A binder for this site on a DUF4364 domain-containing protein from Clostridia faces a mixed chemical surface. The target's helices present leucine, valine and phenylalanine side chains alongside lysine, arginine and glutamate, so covering the oily groups also means living next to charges.

The target sequence: MFEDQNILAENKLLLLYTINKINVPISQNQITQIVLENGFLNYFLLQQYLDELIVSKLLEKIHLKDTKNRISITKKGIEVLNLFITRLPEDTVAKIDSYLKINNEKIKKEISLHSDYTVHSNNSFLVNLRAEENSSVLIDINVAVPTKKHAIKLCDKWKSNSSQIYNGIMKLLIENSD

The starting design, a 68-residue minibinder: MTVEEAFVKLFNVVEATLLKDMDEAFSEAIAQVKQAAREAQGRERAELLELLMIGYPLQKMYEDEYNN

Predicted complex (target, then binder):
């Protein structure tokens, strides 16, 4: 039905608008939170439309250093959005704009890396290595080491190689062993 | 063709058409929207003409991408 196709096209444009307004690569989980809180798509349709917009090259997946796949609008996507901008429902756009104005700094926060250590007992140190994506924990490791030197080394390694360390851990945990 | 149908037709070329076929698909969609605008009056004609002003830049944009 033409009305159903118009709603589908309109909602895809709203998704492009939302991602463009954020103006940084964001995770699929963060896009999902924003869209569901503003109520213009359900979860299933959102995932379907994200995939379709990536296939059509209006959105793209980006690999950032130290992060998983993020989604960003392409140059083509921006041009298409700008040509169709007047077809967007004004009340929904206003709702999205208000949400993003309040939450913009939280949304633009990329991966936060934390590393520190404390005295665990008289003869050991407890090291915390943590990665967060927009305040959601991706991984949180607590490990005891025998010396302050080891604790500093782990913290330094986390700062420089957290993406490689994270990927290695997940590969070992998810992949079948030989 | 209604304004809503014209909008959907132009957007679907962008979203669902293979790059090699886009110039022909845009030409066909633009021709249909142009004919609809000739037959329409008042606000409907104005909105269809606005969609033509969207369609021509879209066609040019994808023509440049195909040739690059």

The binder's first and third helices meet the target around its hydrophobic L13, V80, L83 and F84 and its positive K12, K76 and R87. Each step ranks a variant against the reference, the best design so far. All structures and binding effects here are computed, not measured.

Step 1 pairs V13I in the binder's helix 1 with L18P in the following loop. Neither original residue keeps contact with the target. Predicted affinity is far higher, and this variant becomes the reference. The new residues make no steady contact either, so the interface doesn't explain the gain. Proline may stiffen the loop, but neither change can be credited alone.

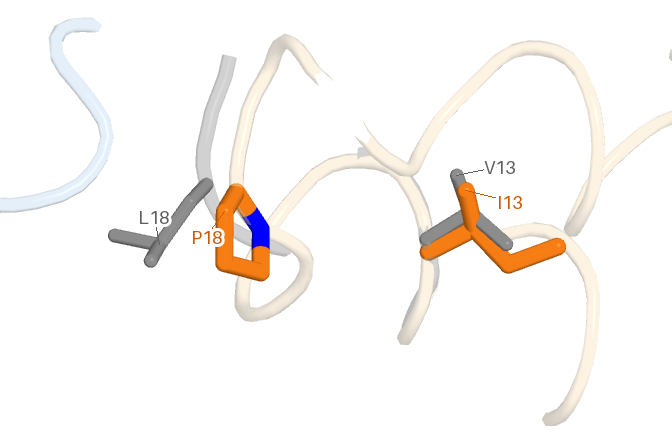
V13I and L18P, with old side chains gray and new ones orange; target residues, blue in close-ups, are too distant to appear here. In every panel, a dashed line is a polar contact in that particular model; the text goes by what most predictions agree on, which may be fewer bonds.

Step 2 makes E65S in helix 3, where the glutamate forms a salt bridge with target K76. The modelled binder is a weaker hit than the reference. Serine still hydrogen-bonds to K76, but that bond alone probably doesn't replace the attraction between opposite charges.

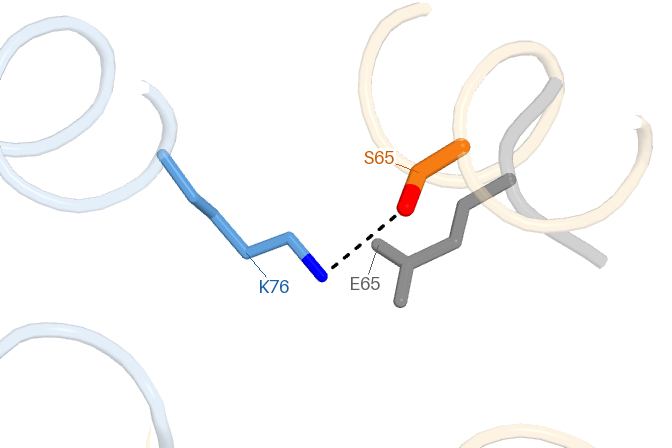
E65S beside target K76.

Step 3 combines E5D and F7S in helix 1. E5 rests against target F2, while F7 lies among target N6, A9, E10, L13, F84 and R87. The variant is predicted to underperform the reference. D5 only grazes target N6, and S7 hardly reaches F84 and R87. Binder V8 and F11 gain contacts, apparently too little to offset the two shortened side chains.

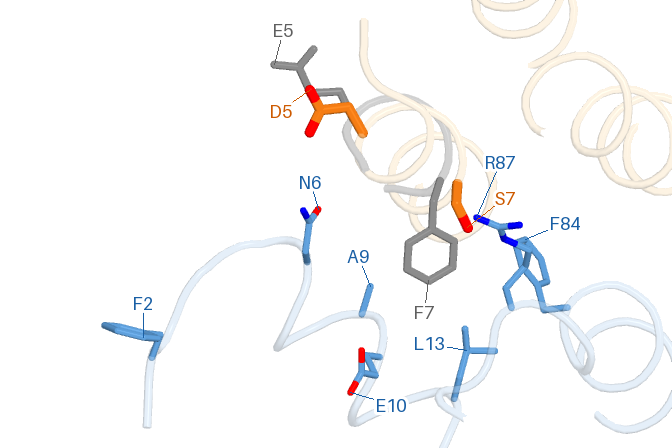
F7S and E5D with target F2, N6, A9, E10, L13, F84 and R87.

Step 4 is E15Y in helix 1. The glutamate lies against target K12 and forms a salt bridge with it, though near the like charge of target E52. Computed affinity is far lower. Tyrosine touches and hydrogen-bonds to K12, while binder E5 and V14 lose target F2 and V80 respectively. The charge pair seems worth more than any relief from repulsion.

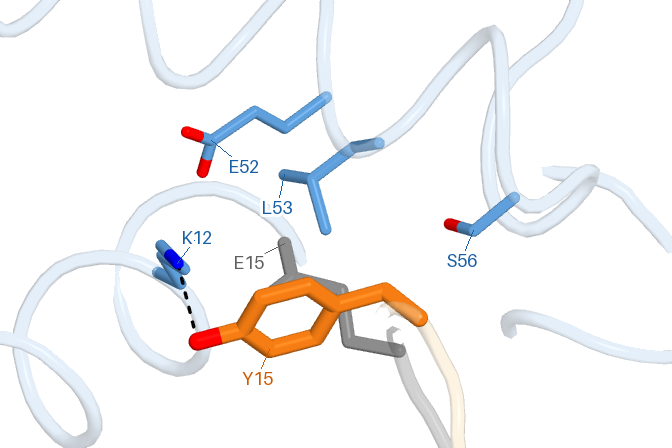
E15Y near target K12, E52, L53 and S56.

Step 5 brings I54T and Y62F to helix 3, where I54 touches target L83 and F84, and Y62 touches K76. The prediction is a far weaker hit. T54 keeps L83 and hydrogen-bonds to its backbone but loses F84, and F62 has no steady partner. Neighboring contacts rearrange, with binder L58 also losing F84. A polar group may sit poorly on this oily patch, though the two effects aren't separated.

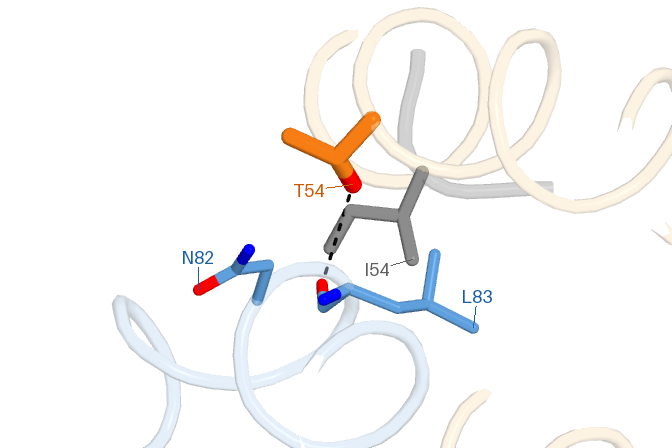
I54T by target N82 and L83, with the old binder superimposed on the new pose.

Step 6 tries I54A alone, replacing the same isoleucine over target L83 and F84. The variant is expected to outperform the reference and takes its place. Alanine touches only L83, while binder L51 now reaches F84. A small nonpolar residue may let the helix settle more comfortably, without threonine's hydroxyl to accommodate.

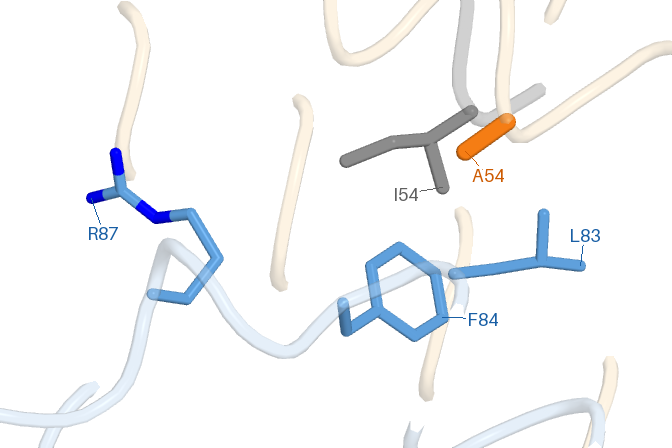
I54A with target L83, F84 and R87.

Step 7 makes L58R in the binder's helix 3, at a leucine that also covers target L83 and F84. Predicted affinity is far lower. The variant can't be placed on the target reliably, so its contacts are unknown. Pressing a charge against hydrophobic side chains is a likely cost.

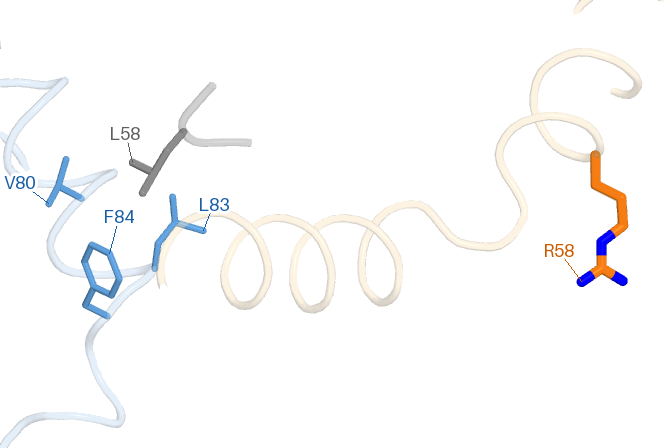
Binder L58R by target V80, L83 and F84, with the variant superimposed on the earlier pose.

Step 8 is A16K, at a helix 1 alanine with no lasting target contact. The modelled binder is a stronger hit and becomes the reference. Lysine finds no steady partner either, leaving the gain unexplained by contacts.

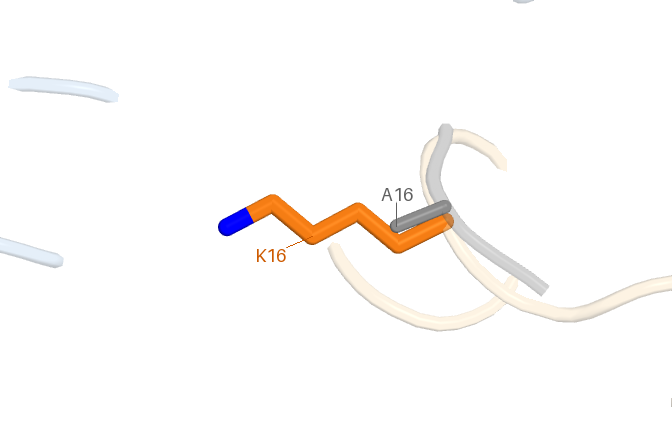
A16K, with no target residue near enough to show.

Step 9 combines V33I, P57A and Y62F. V33 in helix 2 has no steady target contact, while P57 touches target L83 and Y62 touches K76. The variant is predicted to perform like the reference, which stays. A57 and F62 keep those partners, although a few other helix 3 contacts drop away. Neither the proline ring nor the tyrosine hydroxyl looks essential in this combination.

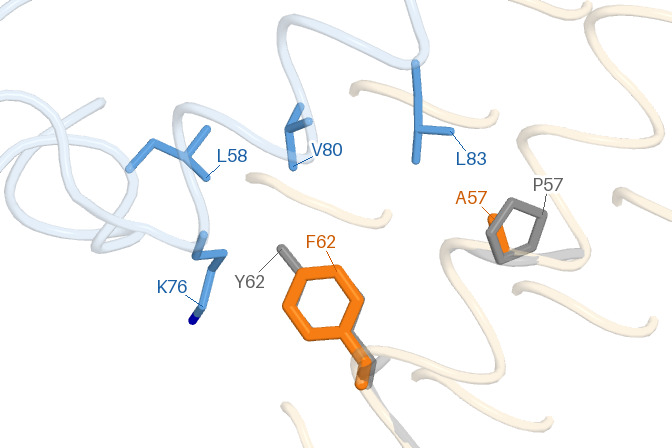
Y62F and P57A with the target's L58, K76, V80 and L83.

Step 10 pairs F7K with E50L. F7 nestles among target A9, E10, L13, F84 and R87, and E50 in helix 3 hydrogen-bonds to target T86. Computed affinity is far lower, and no dependable binding arrangement emerges. Lysine would put a positive charge near target R87, and leucine's side chain cannot hydrogen-bond, so either could contribute.

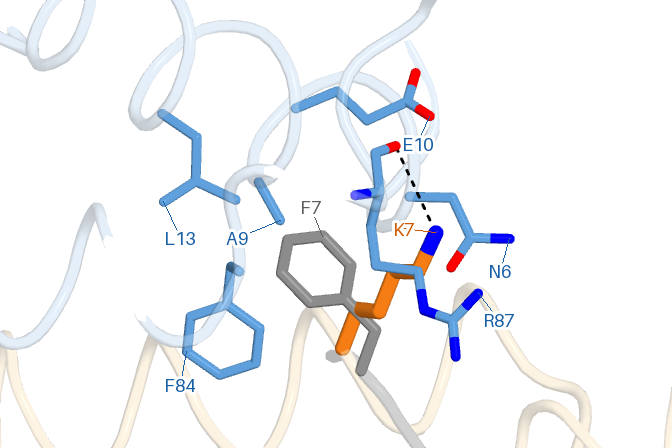
F7K among target N6, A9, E10, L13, F84 and R87.

Step 11 makes F7L and E65D, altering that same ring and the salt bridge to target K76. The prediction is a far weaker hit. D65 keeps the bridge, but L7 reaches only target F84 and R87, and binder F11 trades F84 for other partners. Leucine's smaller surface is a plausible cause, though it isn't tested alone.

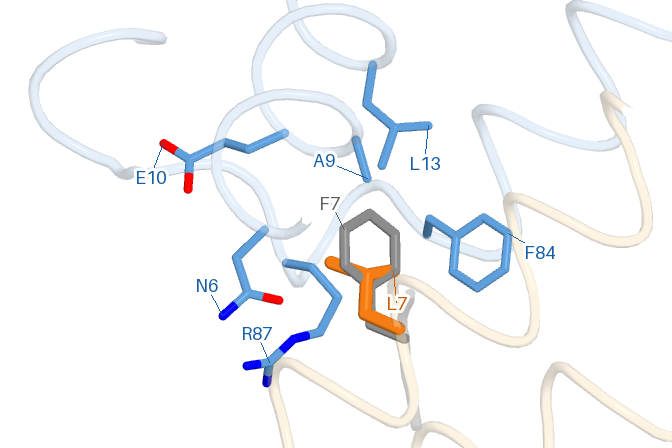
F7L with target N6, A9, E10, L13, F84 and R87.

Step 12 joins F7D with V8Q, changing the ring and the adjacent valine, which touches target F2, Q5 and N6. The variant is expected to underperform the reference by a wide margin, and its position on the target is uncertain. Two polar replacements probably strip helix 1 of much of its hydrophobic grip.

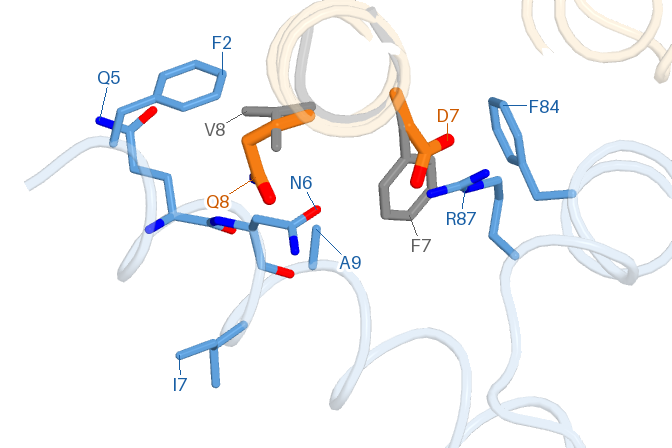
F7D and V8Q near target F2, Q5, N6, A9, F84 and R87, with the variant superimposed on the earlier pose.

Step 13 is F11I, one helical turn along, where the ring meets target A9, K12 and F84. Predicted affinity is lower. Isoleucine keeps A9 and F84 and adds L13, but loses K12. Staying hydrophobic seems insufficient here, perhaps because a branched side chain lacks the ring's reach.

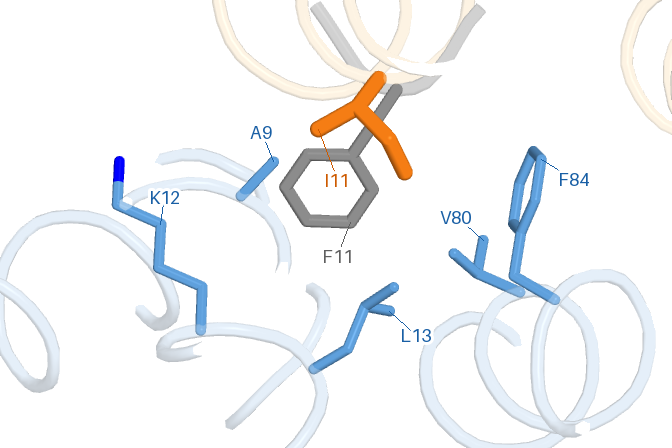
F11I with target A9, K12, L13, V80 and F84.

Step 14 combines L10M and V14H in helix 1. L10 touches target F84, and V14 sits against the target's L58 and V80. The modelled binder is a far weaker hit, with no trustworthy placement. Histidine may be too large and polar for valine's niche, although methionine could share the blame.

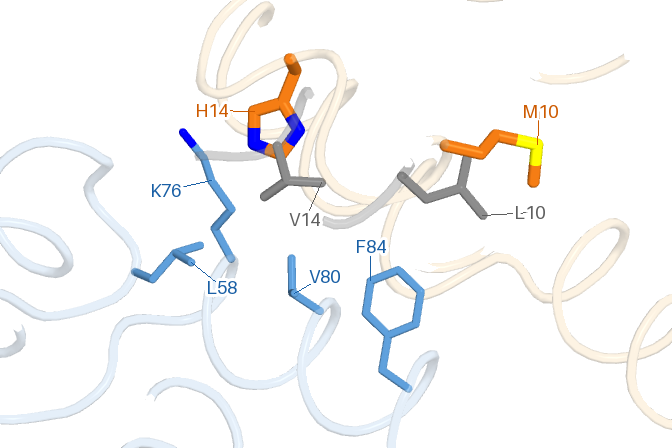
V14H and L10M by target L58, K76, V80 and F84, with the variant superimposed on the earlier pose.

Step 15 pairs F11L with Y62D, replacing one ring against target A9, K12 and F84 and another against K76. The variant is predicted to fall far short of the reference, and no clear binding geometry remains. Losing aromatic surface from both contacting helices may be the reason.

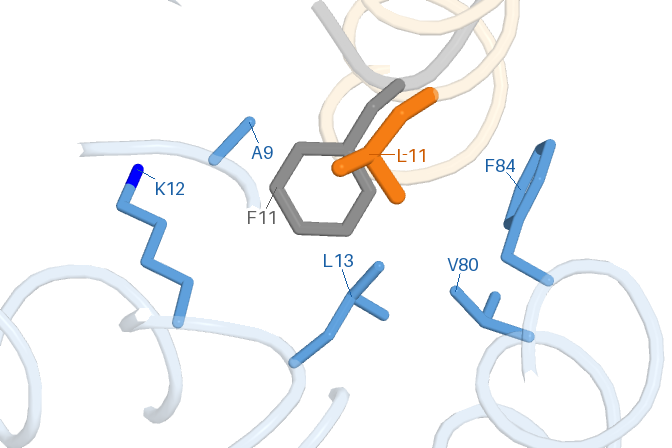
F11L beside target A9, K12, L13, V80 and F84.

Step 16 makes M22K, E63R and E65T. M22 in helix 2 and E63 in helix 3 have no steady target contacts, while E65 pairs with target K76. Computed affinity is higher, and all three changes enter the reference. Threonine hydrogen-bonds to K76 as serine does, but also nestles against it, which may compensate for the lost salt bridge. K22 and R63 remain without steady partners, yet they make the binder more positive and could contribute indirectly.

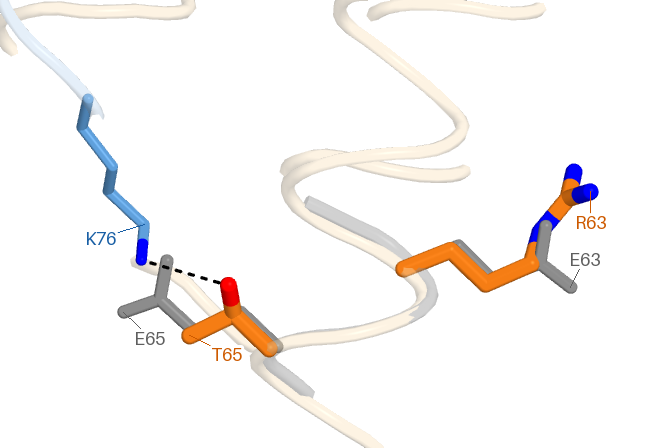
E65T and E63R with target K76.

Step 17 is L51Y, at a helix 3 leucine lying against target F84 and R87. The prediction is a far weaker hit. The binder shifts, leaving tyrosine just brushing target S56 and L58, and binder E47 loses its salt bridge to R87. The larger ring probably doesn't fit the original space.

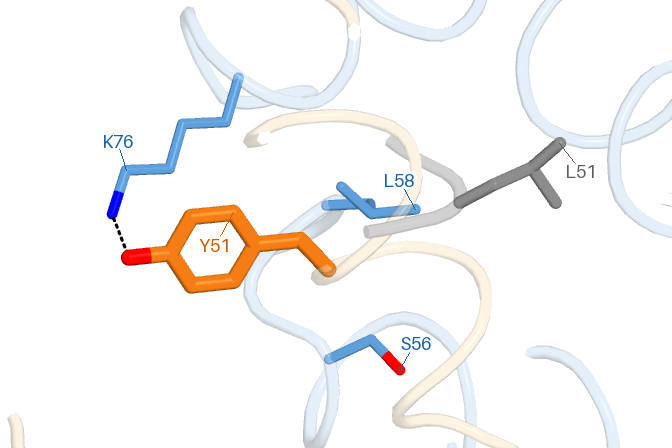
L51Y with target S56, L58 and K76, with the old binder superimposed on the new pose.

Step 18 makes M61Y in helix 3, where methionine spans target K76 and E79. The variant is expected to underperform the reference badly. Tyrosine keeps only K76, and binder T65 loses its hold on that lysine. A rigid ring may crowd a spot that suits a flexible chain.

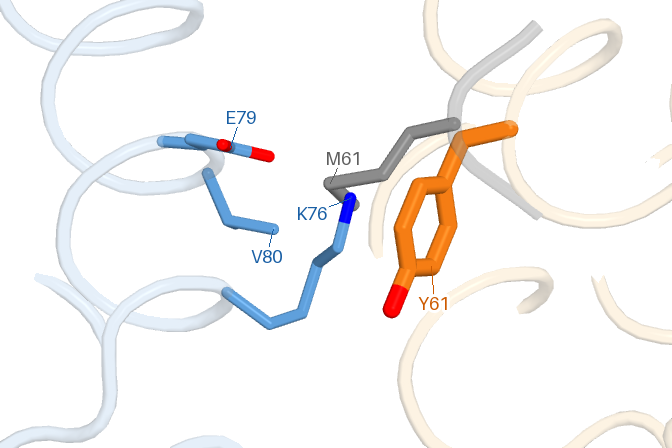
M61Y beside target K76, E79 and V80.

The best design in the series is the one from step 16, carrying V13I, A16K, L18P, M22K, I54A, E63R and E65T. Its predicted binding ranks far above the start's, and its interface is modelled with confidence.

Its sequence: MTVEEAFVKLFNIVEKTPLKDKDEAFSEAIAQVKQAAREAQGRERAELLELLMAGYPLQKMYRDTYNN

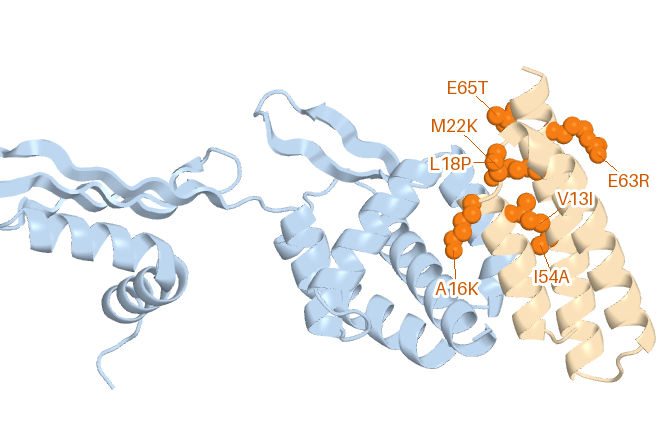
The final complex, with the target pale blue, the binder pale orange and side chains that differ from the start as orange spheres.

For this target, the predictions favor a hydrophobic face built from two helices, with polar partners at its edges. On binder helix 1, that means phenylalanines at 7 and 11 against target A9, L13 and F84, nonpolar support from V8, L10 and V14, and glutamate at 15 for target K12. On helix 3, they favor leucines at 51 and 58 around target F84, a small alanine at 54 and a flexible methionine at 61. Binder E47 and E50 meet target R87 and T86, while a ring at 62 and a polar partner at 65, threonine in the best design, attend to target K76.

The predictions disfavor charged or polar groups in the oily center, smaller substitutes for the two phenylalanines, and tyrosine at 15, 51 or 61. The case for positions 7, 8, 10, 14 and 62 rests on combined changes and is less certain. Positions outside the interface also deserve attention, since the largest predicted gain comes from residues with no steady target contact.